# Side-chain swaps in a nanobody directed at a Methylorubrum methyltransferase

## The starting design

The starting design was a nanobody (VHH) modelled against a class I SAM-dependent methyltransferase from Methylorubrum. Every structure and binding outcome described here was predicted by computation, and none was measured.

Target sequence: MSDRFSHSGRDYKLILKDIHDFMQPKTYLEIGTREGYTLALASCDSIAVDPFFVIEGNPVGKRKKTFYFQTTSDDFFKNNDPELVLKDKLDFCFLDGLHEWETLLRDFIDTEKCCNKNSIIAVHDCFPSDAAMASRADNGGWWTGDVWKLIPVLKQYRPDLNLFMIDAPPTGLLLITNLNPGSKKLGDEYFSIVQEWRDIELANYGLDKLFSDAQLIPTSSIERREDMSRYFWIS

Starting nanobody: QVQLQESGGGLVQPGGSLRLSCAASGSTSSINIAGWYRQPPGKQREWVATIFLSGSTLYADSVKGRFAISRDNAKNTVYLQMNDLKPEDTAVYYCNAFVGGKKSWGQGTQVTVSS

Here is the predicted structure of the unmutated complex.
């Protein structure tokens, strides 16, 4: 049983940049913007959500419109409709907010409702390098929280989704497509799913099991525009 | 070591059909994302179709409506049903798949569409 897994290849931000550059989304949503380093990669009309922004650099970037919401993701979705804000469905979304998997699950459910079938939802931190990194509490090192639980939950409850699980430093990158904005599966079963997974720790679930089941894809397989167009189809 | 083996190629008349198969061996892991590519004589290899583990598919415009990619996970095999074949479809067809986290290529199978 392995106590540690190292990610190789291209940093996840380069993959996000390639999606912005090659797939040309018209709309973008980011949850967990904080300093704005990943938001800076976007060139389209965008929504940024974070309860505590600490934006570094140019807050406008290369975008014509950026809508900043300093609030939790739950309150954002409760009080706002991304489609009304951007005047279109979401093409590309990046979920990197609170490192608690229940919040990530709700963010996914809420975000998917606002997308098209061919939209891309990217999720950070689902492939931690060791069990300590995946603890519920921040332990002072690289910290992912328990968001890894999204992977087995989506595989079990939403086998219709395309999960493109990428071996991208530092803690992997999940790309989700073939969305179903009308699906009620996760929402209807939300509380039973949370109860089932609440007390499962990665150390007991098994780091080896997570990674062998995921079969991560190397970043070299999606580094060119033609690679992206063979797997993703935003428009 | 994962090995992908294509089969089902051959000579066929225009308007005819062929079914290509791509079987994975040498691994306990299932085929994840898979695809078909082809290399026409004297030209670069070009993408034909992709199939995801979910069963969803993508096709190059030149083959839409004529070709169908499918999979049988129990046999760890991917198929390409090619209908209404045209001389332009003449090529070596290559299977490509992610198995056990690695992208592998088959050796290729020749498809010739000729009267």
């Amino acid at each position: 049983m392995s106590d540690r897994f190292s990610h190789s290849g291209r940093d996840y931000k380069l993959i996000l940049k390639d999606i912005h550059d090659f797939m040309q989304p018209k709309t973008y949503l980011e949850i967990g913007t904080r300093e704005g380093y990943t938001l800076a990669l976007a060139s389209c009309d965008s929504i940024a959500v974070d309860p505590f922004f600490v934006i570094e650099g140019n807050p406008v970037g290369k975008r014509k419109k950026t809508f900043y919401f300093q609030t939790t993701s739950d309150d954002f979705f409760k009080n706002n409709d991304p489609e009304l804000v951007l005047k279109d469905k979401l093409d590309f979304c990046f979920l990197d907010g609170l490192h608690e998997w229940e919040t990530l699950l709700r963010d996914f459910i809420d975000t998917e409702k606002c997308c098209n079938k061919n939209s891309i939802i990217a999720v950070h931190d689902c492939f931690p390098s060791d069990a300590a990194m995946a603890s519920r509490a921040d332990n002072g090192g690289w910290w992912t929280g328990d968001v890894w639980k999204l992977i087995p939950v989506l595989k079990q409850y939403r086998p219709d989704l395309n999960l493109f699980m990428i071996d991208a430093p530092p803690t992997g990158l999940l790309l989700i497509t073939n969305l179903n904005p009308g699906s009620k599966k996760l929402g209807d079963e939300y509380f039973s799913i949370v109860q089932e997974w609440r007390d499962i720790e990665l150390a007991n679930y098994g780091l080896d099991k997570l990674f062998s089941d995921a079969q991560l894809i190397p970043t070299s397989s999606i580094e060119r525009r033609e690679d992206m167009s063979r797997y993703f189809w935003i428009s | 070591q994962v090995q992908l083996q294509e089969s089902g190629g051959g000579l066929v008349q225009p308007g005819g059909s062929l079914r290509l198969s791509c079987a994975a061996s040498g691994s306990t892991s299932s085929i994840n994302i898979a695809g078909w590519y082809r290399q026409p004589p004297g030209k670069q290899r070009e993408w034909v179709a992709t199939i995801f583990l979910s069963g969803s598919t993508l096709y190059a415009d030149s083959v839409k409506g004529r070709f169908a990619i499918s999979r049988d996970n129990a046999k760890n095999t991917v198929y390409l049903q090619m209908n209404d074949l045209k001389p332009e479809d003449t090529a070596v067809y290559y299977c490509n798949a992610f198995v056990g986290g690695k992208k592998s290529w088959g050796q290729g199978t020749q498809v010739t569409v000729s009267s």

Residues are numbered sequentially along each chain, without an antibody numbering scheme. I33 in CDR1 rested against the target's F164, I217 and Y231. In CDR2, F52 lay against target N162 and Y231, and L58 against Y231 and W233, while S54 and S56 hydrogen-bonded to N162. Target R230 met framework residues Y37 and W47, and its backbone was hydrogen-bonded by the nanobody's T50. From CDR3, K103 hydrogen-bonded to target Y231.

Each trial applied swaps to the running best nanobody and was compared with it.

## Trial 1: I33N and F98I

With I33N and F98I, predicted affinity was much lower. The variant could not be placed confidently on the target. F98 in CDR3 had only grazed target P218 and Y231, whereas I33 had occupied a hydrophobic patch. A polar asparagine there was the likelier liability, although the swaps were not separated.

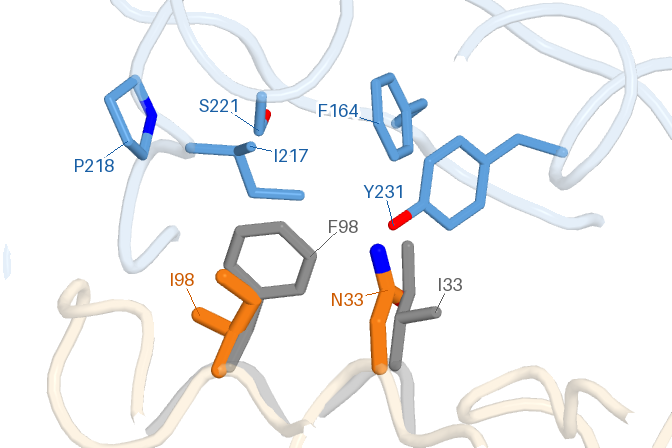
I33N and F98I near target F164, I217, P218 and Y231, with old side chains in gray, new ones in orange and target residues in blue. Only one of the repeated predictions is pictured each time, with dashes for its possible hydrogen bonds; the text counts only contacts that most of the models share.

## Trial 2: S30T and L58Y

The pair S30T and L58Y ranked far worse, and no reliable binding mode emerged. S30 in CDR1 had made no lasting contact. The larger tyrosine may have fitted poorly where L58 had met target Y231 and W233.

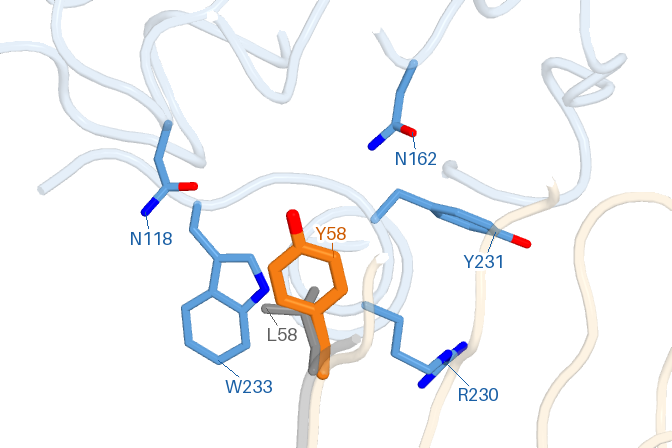
L58Y beside target R230, Y231 and W233.

## Trial 3: I33L and F52I

Together, I33L and F52I were predicted to impair binding severely, leaving the nanobody's placement uncertain. Both original residues had touched target Y231. Since both replacements were hydrophobic, the result suggested that side-chain shape also mattered on this surface.

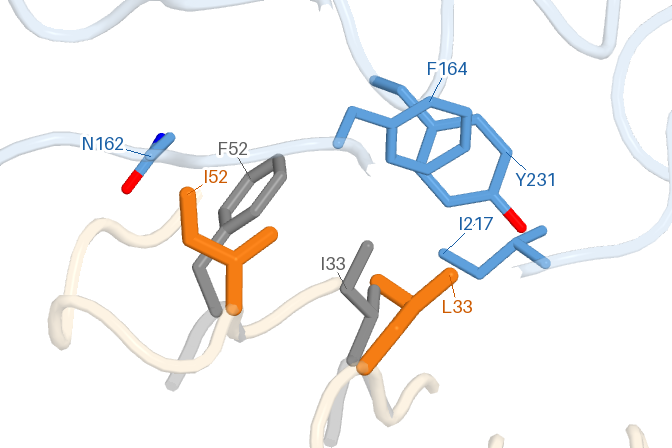
I33L and F52I with target N162, F164, I217 and Y231.

## Trial 4: S30T and F52Y

The modelled interface deteriorated sharply with S30T and F52Y, and no dependable pose remained. Tyrosine added a hydroxyl to the ring that had lain against target N162 and Y231, where it may have lacked room or a partner. A cost from S30T could not be excluded.

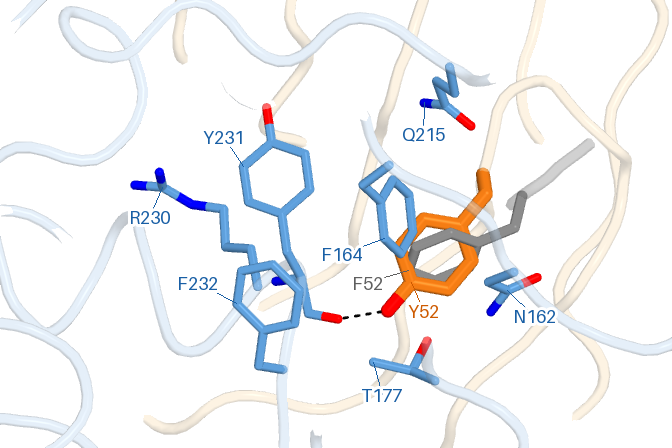
F52Y among target N162, F164, R230 and Y231.

## Trial 5: I33L and S54N

The variant carrying I33L and S54N ranked worse, so the starting design remained the running best. The swaps altered the branching against target F164, I217 and Y231 and lengthened a hydrogen-bond partner of N162. Without a trustworthy pose, the loss could not be traced to either.

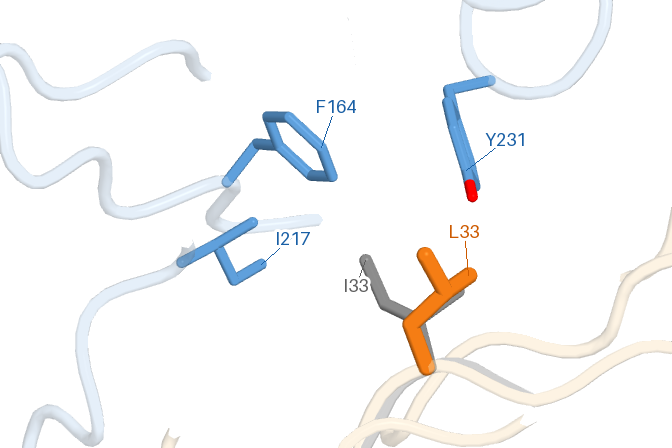
I33L against target F164, I217 and Y231.

## Trial 6: F52L and K103E

With F52L and K103E, predicted affinity was much higher, and both swaps were carried forward. L52 stayed against target N162 and exchanged Y231 for F164. E103 gave up the lysine's hydrogen bond to Y231 and found no stable partner. Elsewhere, the nanobody's Y37 gained a hydrogen bond to R230, L53 met Q215, and S56 met W233.

The charge reversal may have suited the neighbourhood of the positive R230, or the smaller leucine may have let the nanobody settle differently. This trial could not distinguish the two.

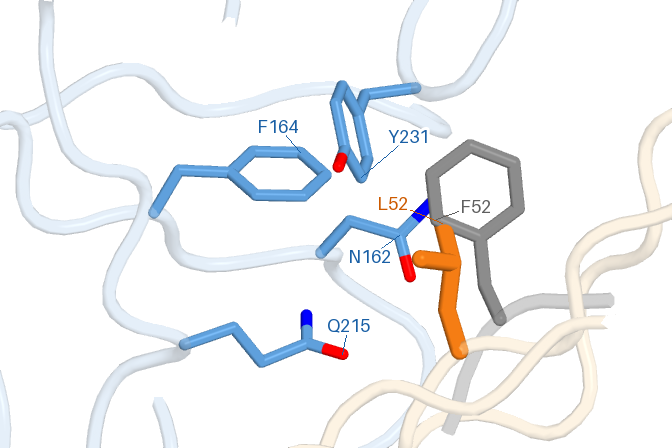
F52L with target N162, F164, Q215 and Y231.

## Trial 7: S54N and L58R

Adding S54N and L58R was expected to hurt binding, and the variant was set aside. N54 kept the hydrogen bond to target N162 and added others to the backbone of D160 and L161. R58 bonded to the S229 backbone and still touched W233, but lost the leucine's packing against R230, Y231 and F232. The nanobody's N32, I33 and L53 also lost contacts with Q215. These losses apparently outweighed the gains.

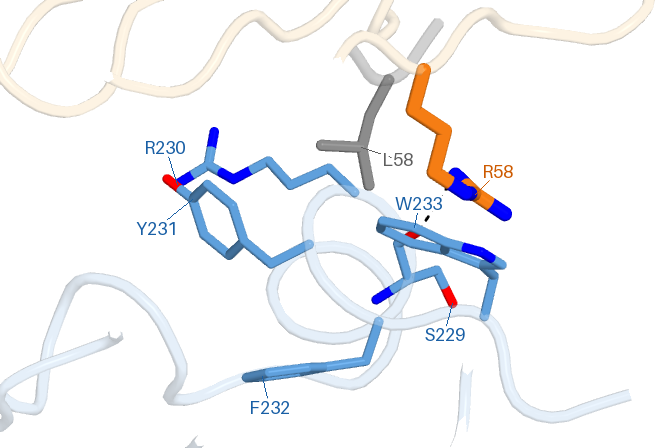
L58R beside the target stretch from S229 to W233.

## Trial 8: L52M and S54Q

L52M with S54Q ranked far worse than the running best. M52 retained the leucine's contacts and added target Y231, but Q54 lost the hydrogen bond to N162 and merely brushed P159 and L161. The backbone bond from the nanobody's L53 to Q215 also disappeared. Glutamine may have been too long for this polar site.

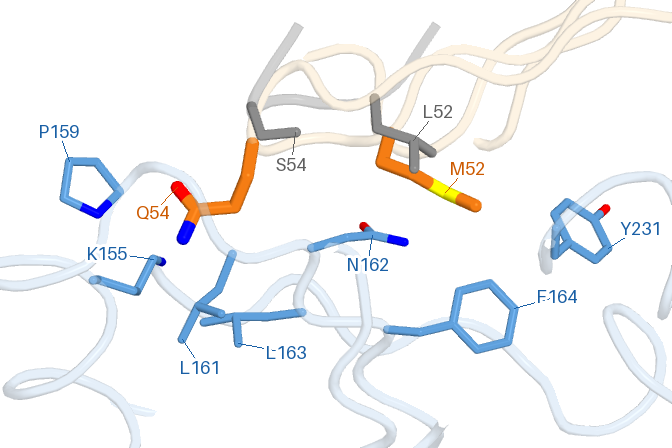
L52M and S54Q near target P159, L161, N162, F164 and Y231.

## Trial 9: S54N, L58R and F98I

The modelled interface improved with S54N, L58R and F98I, and all three entered the running best. N54 hydrogen-bonded to the backbone of target P159 and L161 in place of the serine's bond to N162. R58 bonded to the backbone of S229 and F232 while preserving packing against Y231 and F232. I98 reached both I217 and P218, where phenylalanine had met only P218. The nanobody's N96 gained a hydrogen bond to R230, and contacts around Q215 were rearranged.

Only F98I distinguished this variant from trial 7, so it accounted for the reversal in this background. The compact isoleucine plausibly allowed a seating that better suited the CDR2 swaps.

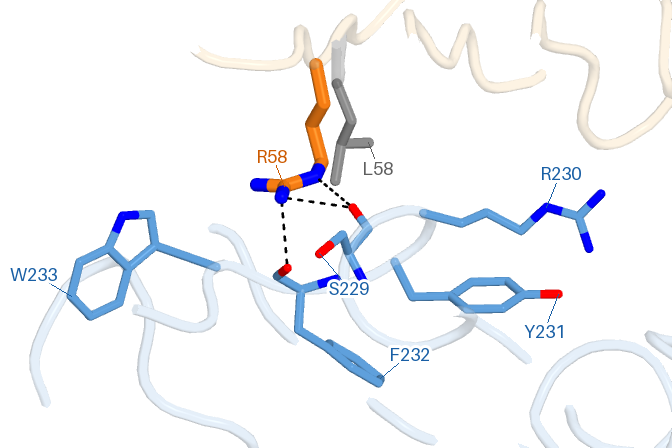
L58R with target S229, Y231, F232 and W233.

## Trial 10: L52F and V99A

L52F and V99A were predicted to improve binding, and both were kept. The restored phenylalanine added target Y231 to the leucine's contacts with N162 and F164. The nanobody's I33 and L53 regained their contacts with Q215, and N54 added a bond to the D160 backbone, although N32 lost its bond to the Q215 backbone.

Position 99 in CDR3 had no persistent contact before or after, making the aromatic ring the likelier contributor. By inference, the gain in trial 6 may have owed more to K103E than to F52L.

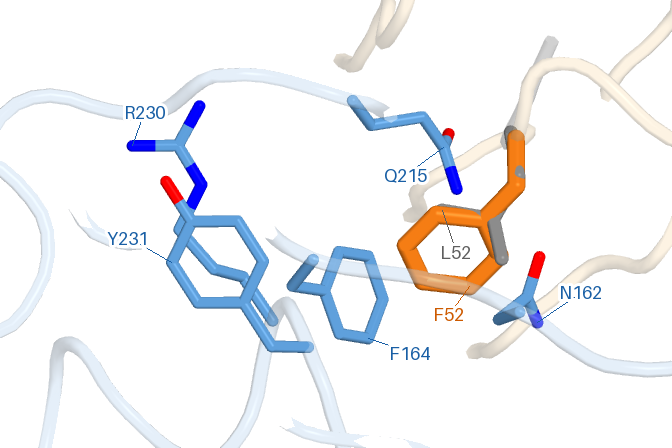
L52F among target N162, F164, Q215 and Y231.

## Trial 11: R58Q and N96I

Predicted affinity was far lower after R58Q and N96I. The nanobody shifted on the target, with Q58 bonding to the backbone of S229, F232 and I234 but losing the arginine's packing against Y231 and F232. In CDR3, I96 touched R230 but could not replace the asparagine's hydrogen bond. The nanobody's N32 and I33 no longer packed against Q215, nor W47 against R230, and the new contacts evidently did not compensate.

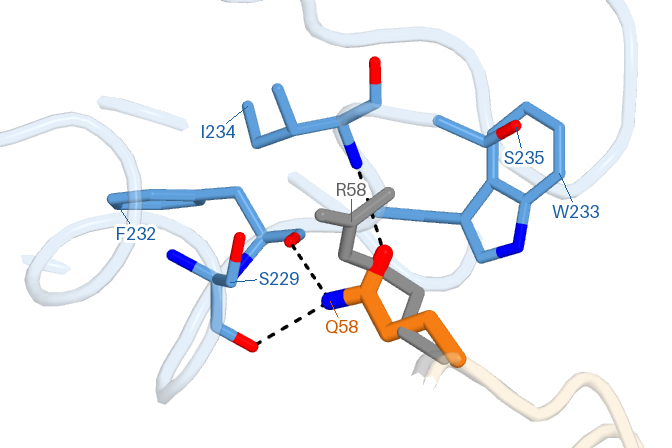
R58Q near target S229, F232, W233 and I234.

## Trial 12: F52Y and E103Q

F52Y combined with E103Q was expected to hurt binding greatly, and the complex could not be modelled with confidence. In the running best, E103 formed a salt bridge with target R230, which neutral glutamine could not preserve. As in trial 4, the tyrosine hydroxyl may also have been hard to accommodate.

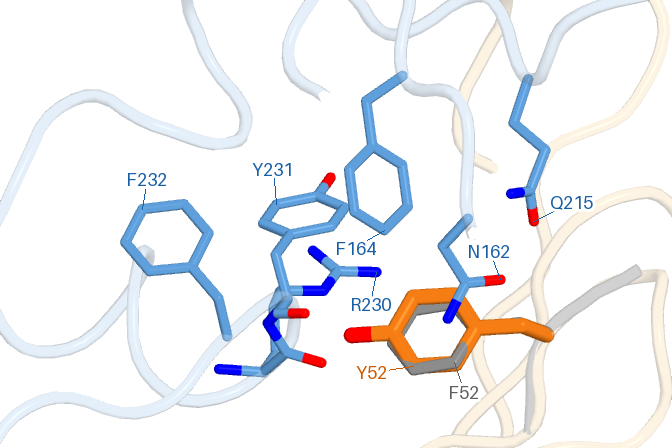
F52Y with target N162, F164, R230 and Y231.

## Trial 13: L53N, N96E and G101R

The modelled interface deteriorated with L53N, N96E and G101R. N53 maintained the leucine's packing and backbone hydrogen bond with target Q215. R101 in CDR3 reached F5 and L216, where glycine had made only glancing contact. E96, however, lost the hydrogen bond to R230 despite its complementary charge, and the nanobody's N54 lost its bond to P159. Geometry may have mattered more than charge at position 96.

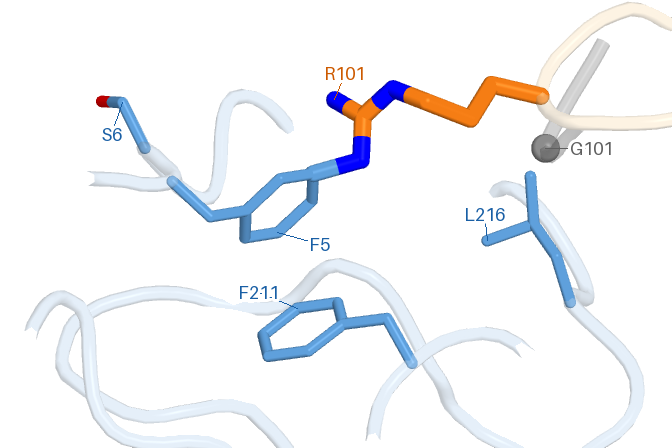
G101R near target F5, S6, F211 and L216.

## Trial 14: N54I and R58N

N54I and R58N ranked far worse, yielding no credible pose. Isoleucine could not reproduce the side-chain hydrogen bonds of N54 to the target segment from P159 to N162. Asparagine at 58 was probably too short to bridge the S229 and F232 backbone while also lying against Y231.

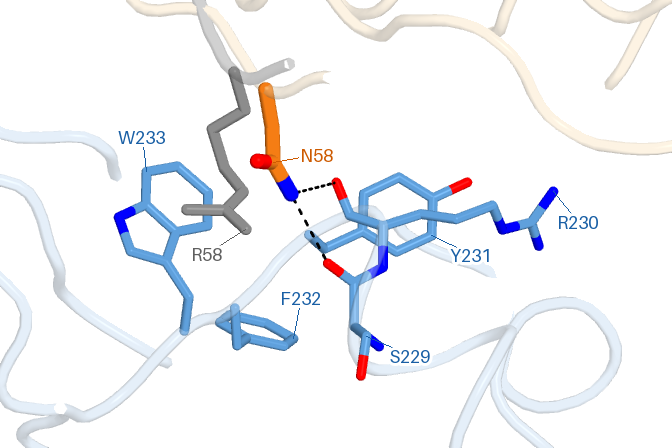
R58N beside target S229, Y231 and F232.

## Trial 15: F52K, S56T and N96Y

F52K, S56T and N96Y were predicted to impair binding heavily, and the binding mode was unresolved. Lysine put a charge where F52 had met target F164 and Y231, threonine added a methyl group beside N162, and tyrosine replaced a small partner of R230 with a bulky ring. Any of these could have contributed.

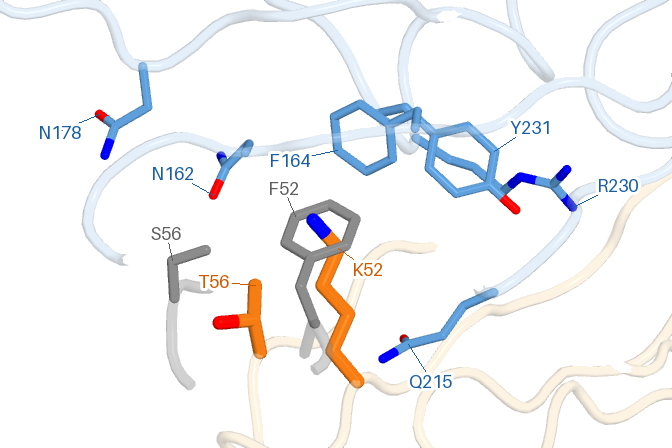
F52K and S56T near target N162, F164, N178 and Y231.

## Trial 16: N32L and I98M

With N32L and I98M, predicted affinity was much lower. N32 in CDR1 had rested against target Q215, which leucine scarcely reached. M98 kept the contact with P218 but lost I217. A polar residue at 32 and a branched one at 98 may have fitted better, though these modest changes did not fully explain so large a decline.

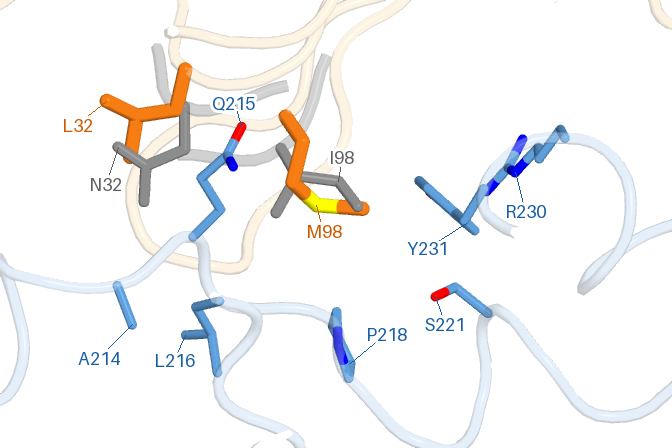
N32L and I98M with target Q215, P218 and Y231.

## The final design

The design from trial 10 was the best overall and ranked far better than the start. It carried S54N, L58R, F98I, V99A and K103E, with position 52 back at phenylalanine, and its interface was predicted with confidence.

Final nanobody: QVQLQESGGGLVQPGGSLRLSCAASGSTSSINIAGWYRQPPGKQREWVATIFLNGSTRYADSVKGRFAISRDNAKNTVYLQMNDLKPEDTAVYYCNAIAGGKESWGQGTQVTVSS

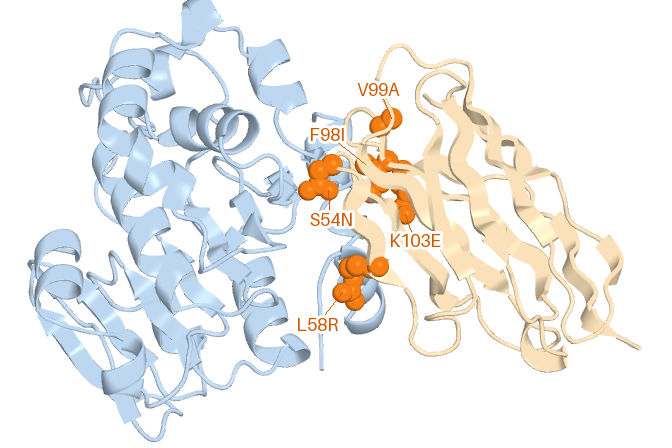
The final complex, with the target in pale blue, the nanobody in pale orange and side chains that differ from the start as orange spheres.

## What the predictions favored

The predictions favored a hydrophobic centre, with the nanobody's I33 and F52 against target F164 and Y231, and its I98 against I217 and P218. Polar groups surrounded this centre. The short N54 and S56 bonded to target N162, with N54 also reaching the preceding backbone, while the long R58 combined packing with bonds to the backbone of S229 and F232. The N54 and R58 pair was favored only alongside I98. Target R230 was held by the nanobody's Y37, W47, T50, N96 and acidic E103, and target Q215 by N32, I33 and the L53 backbone.

The predictions disfavored variants that replaced I33 or N96, neutralized E103, or paired leucine at 32 with methionine at 98. The same held for tyrosine, isoleucine, methionine or lysine at 52, glutamine or isoleucine at 54, and tyrosine, glutamine or asparagine at 58. Because these swaps came in combinations, each individual warning remained an inference. Overall, added hydrogen bonds were favored when the packing around target Y231 was preserved with them.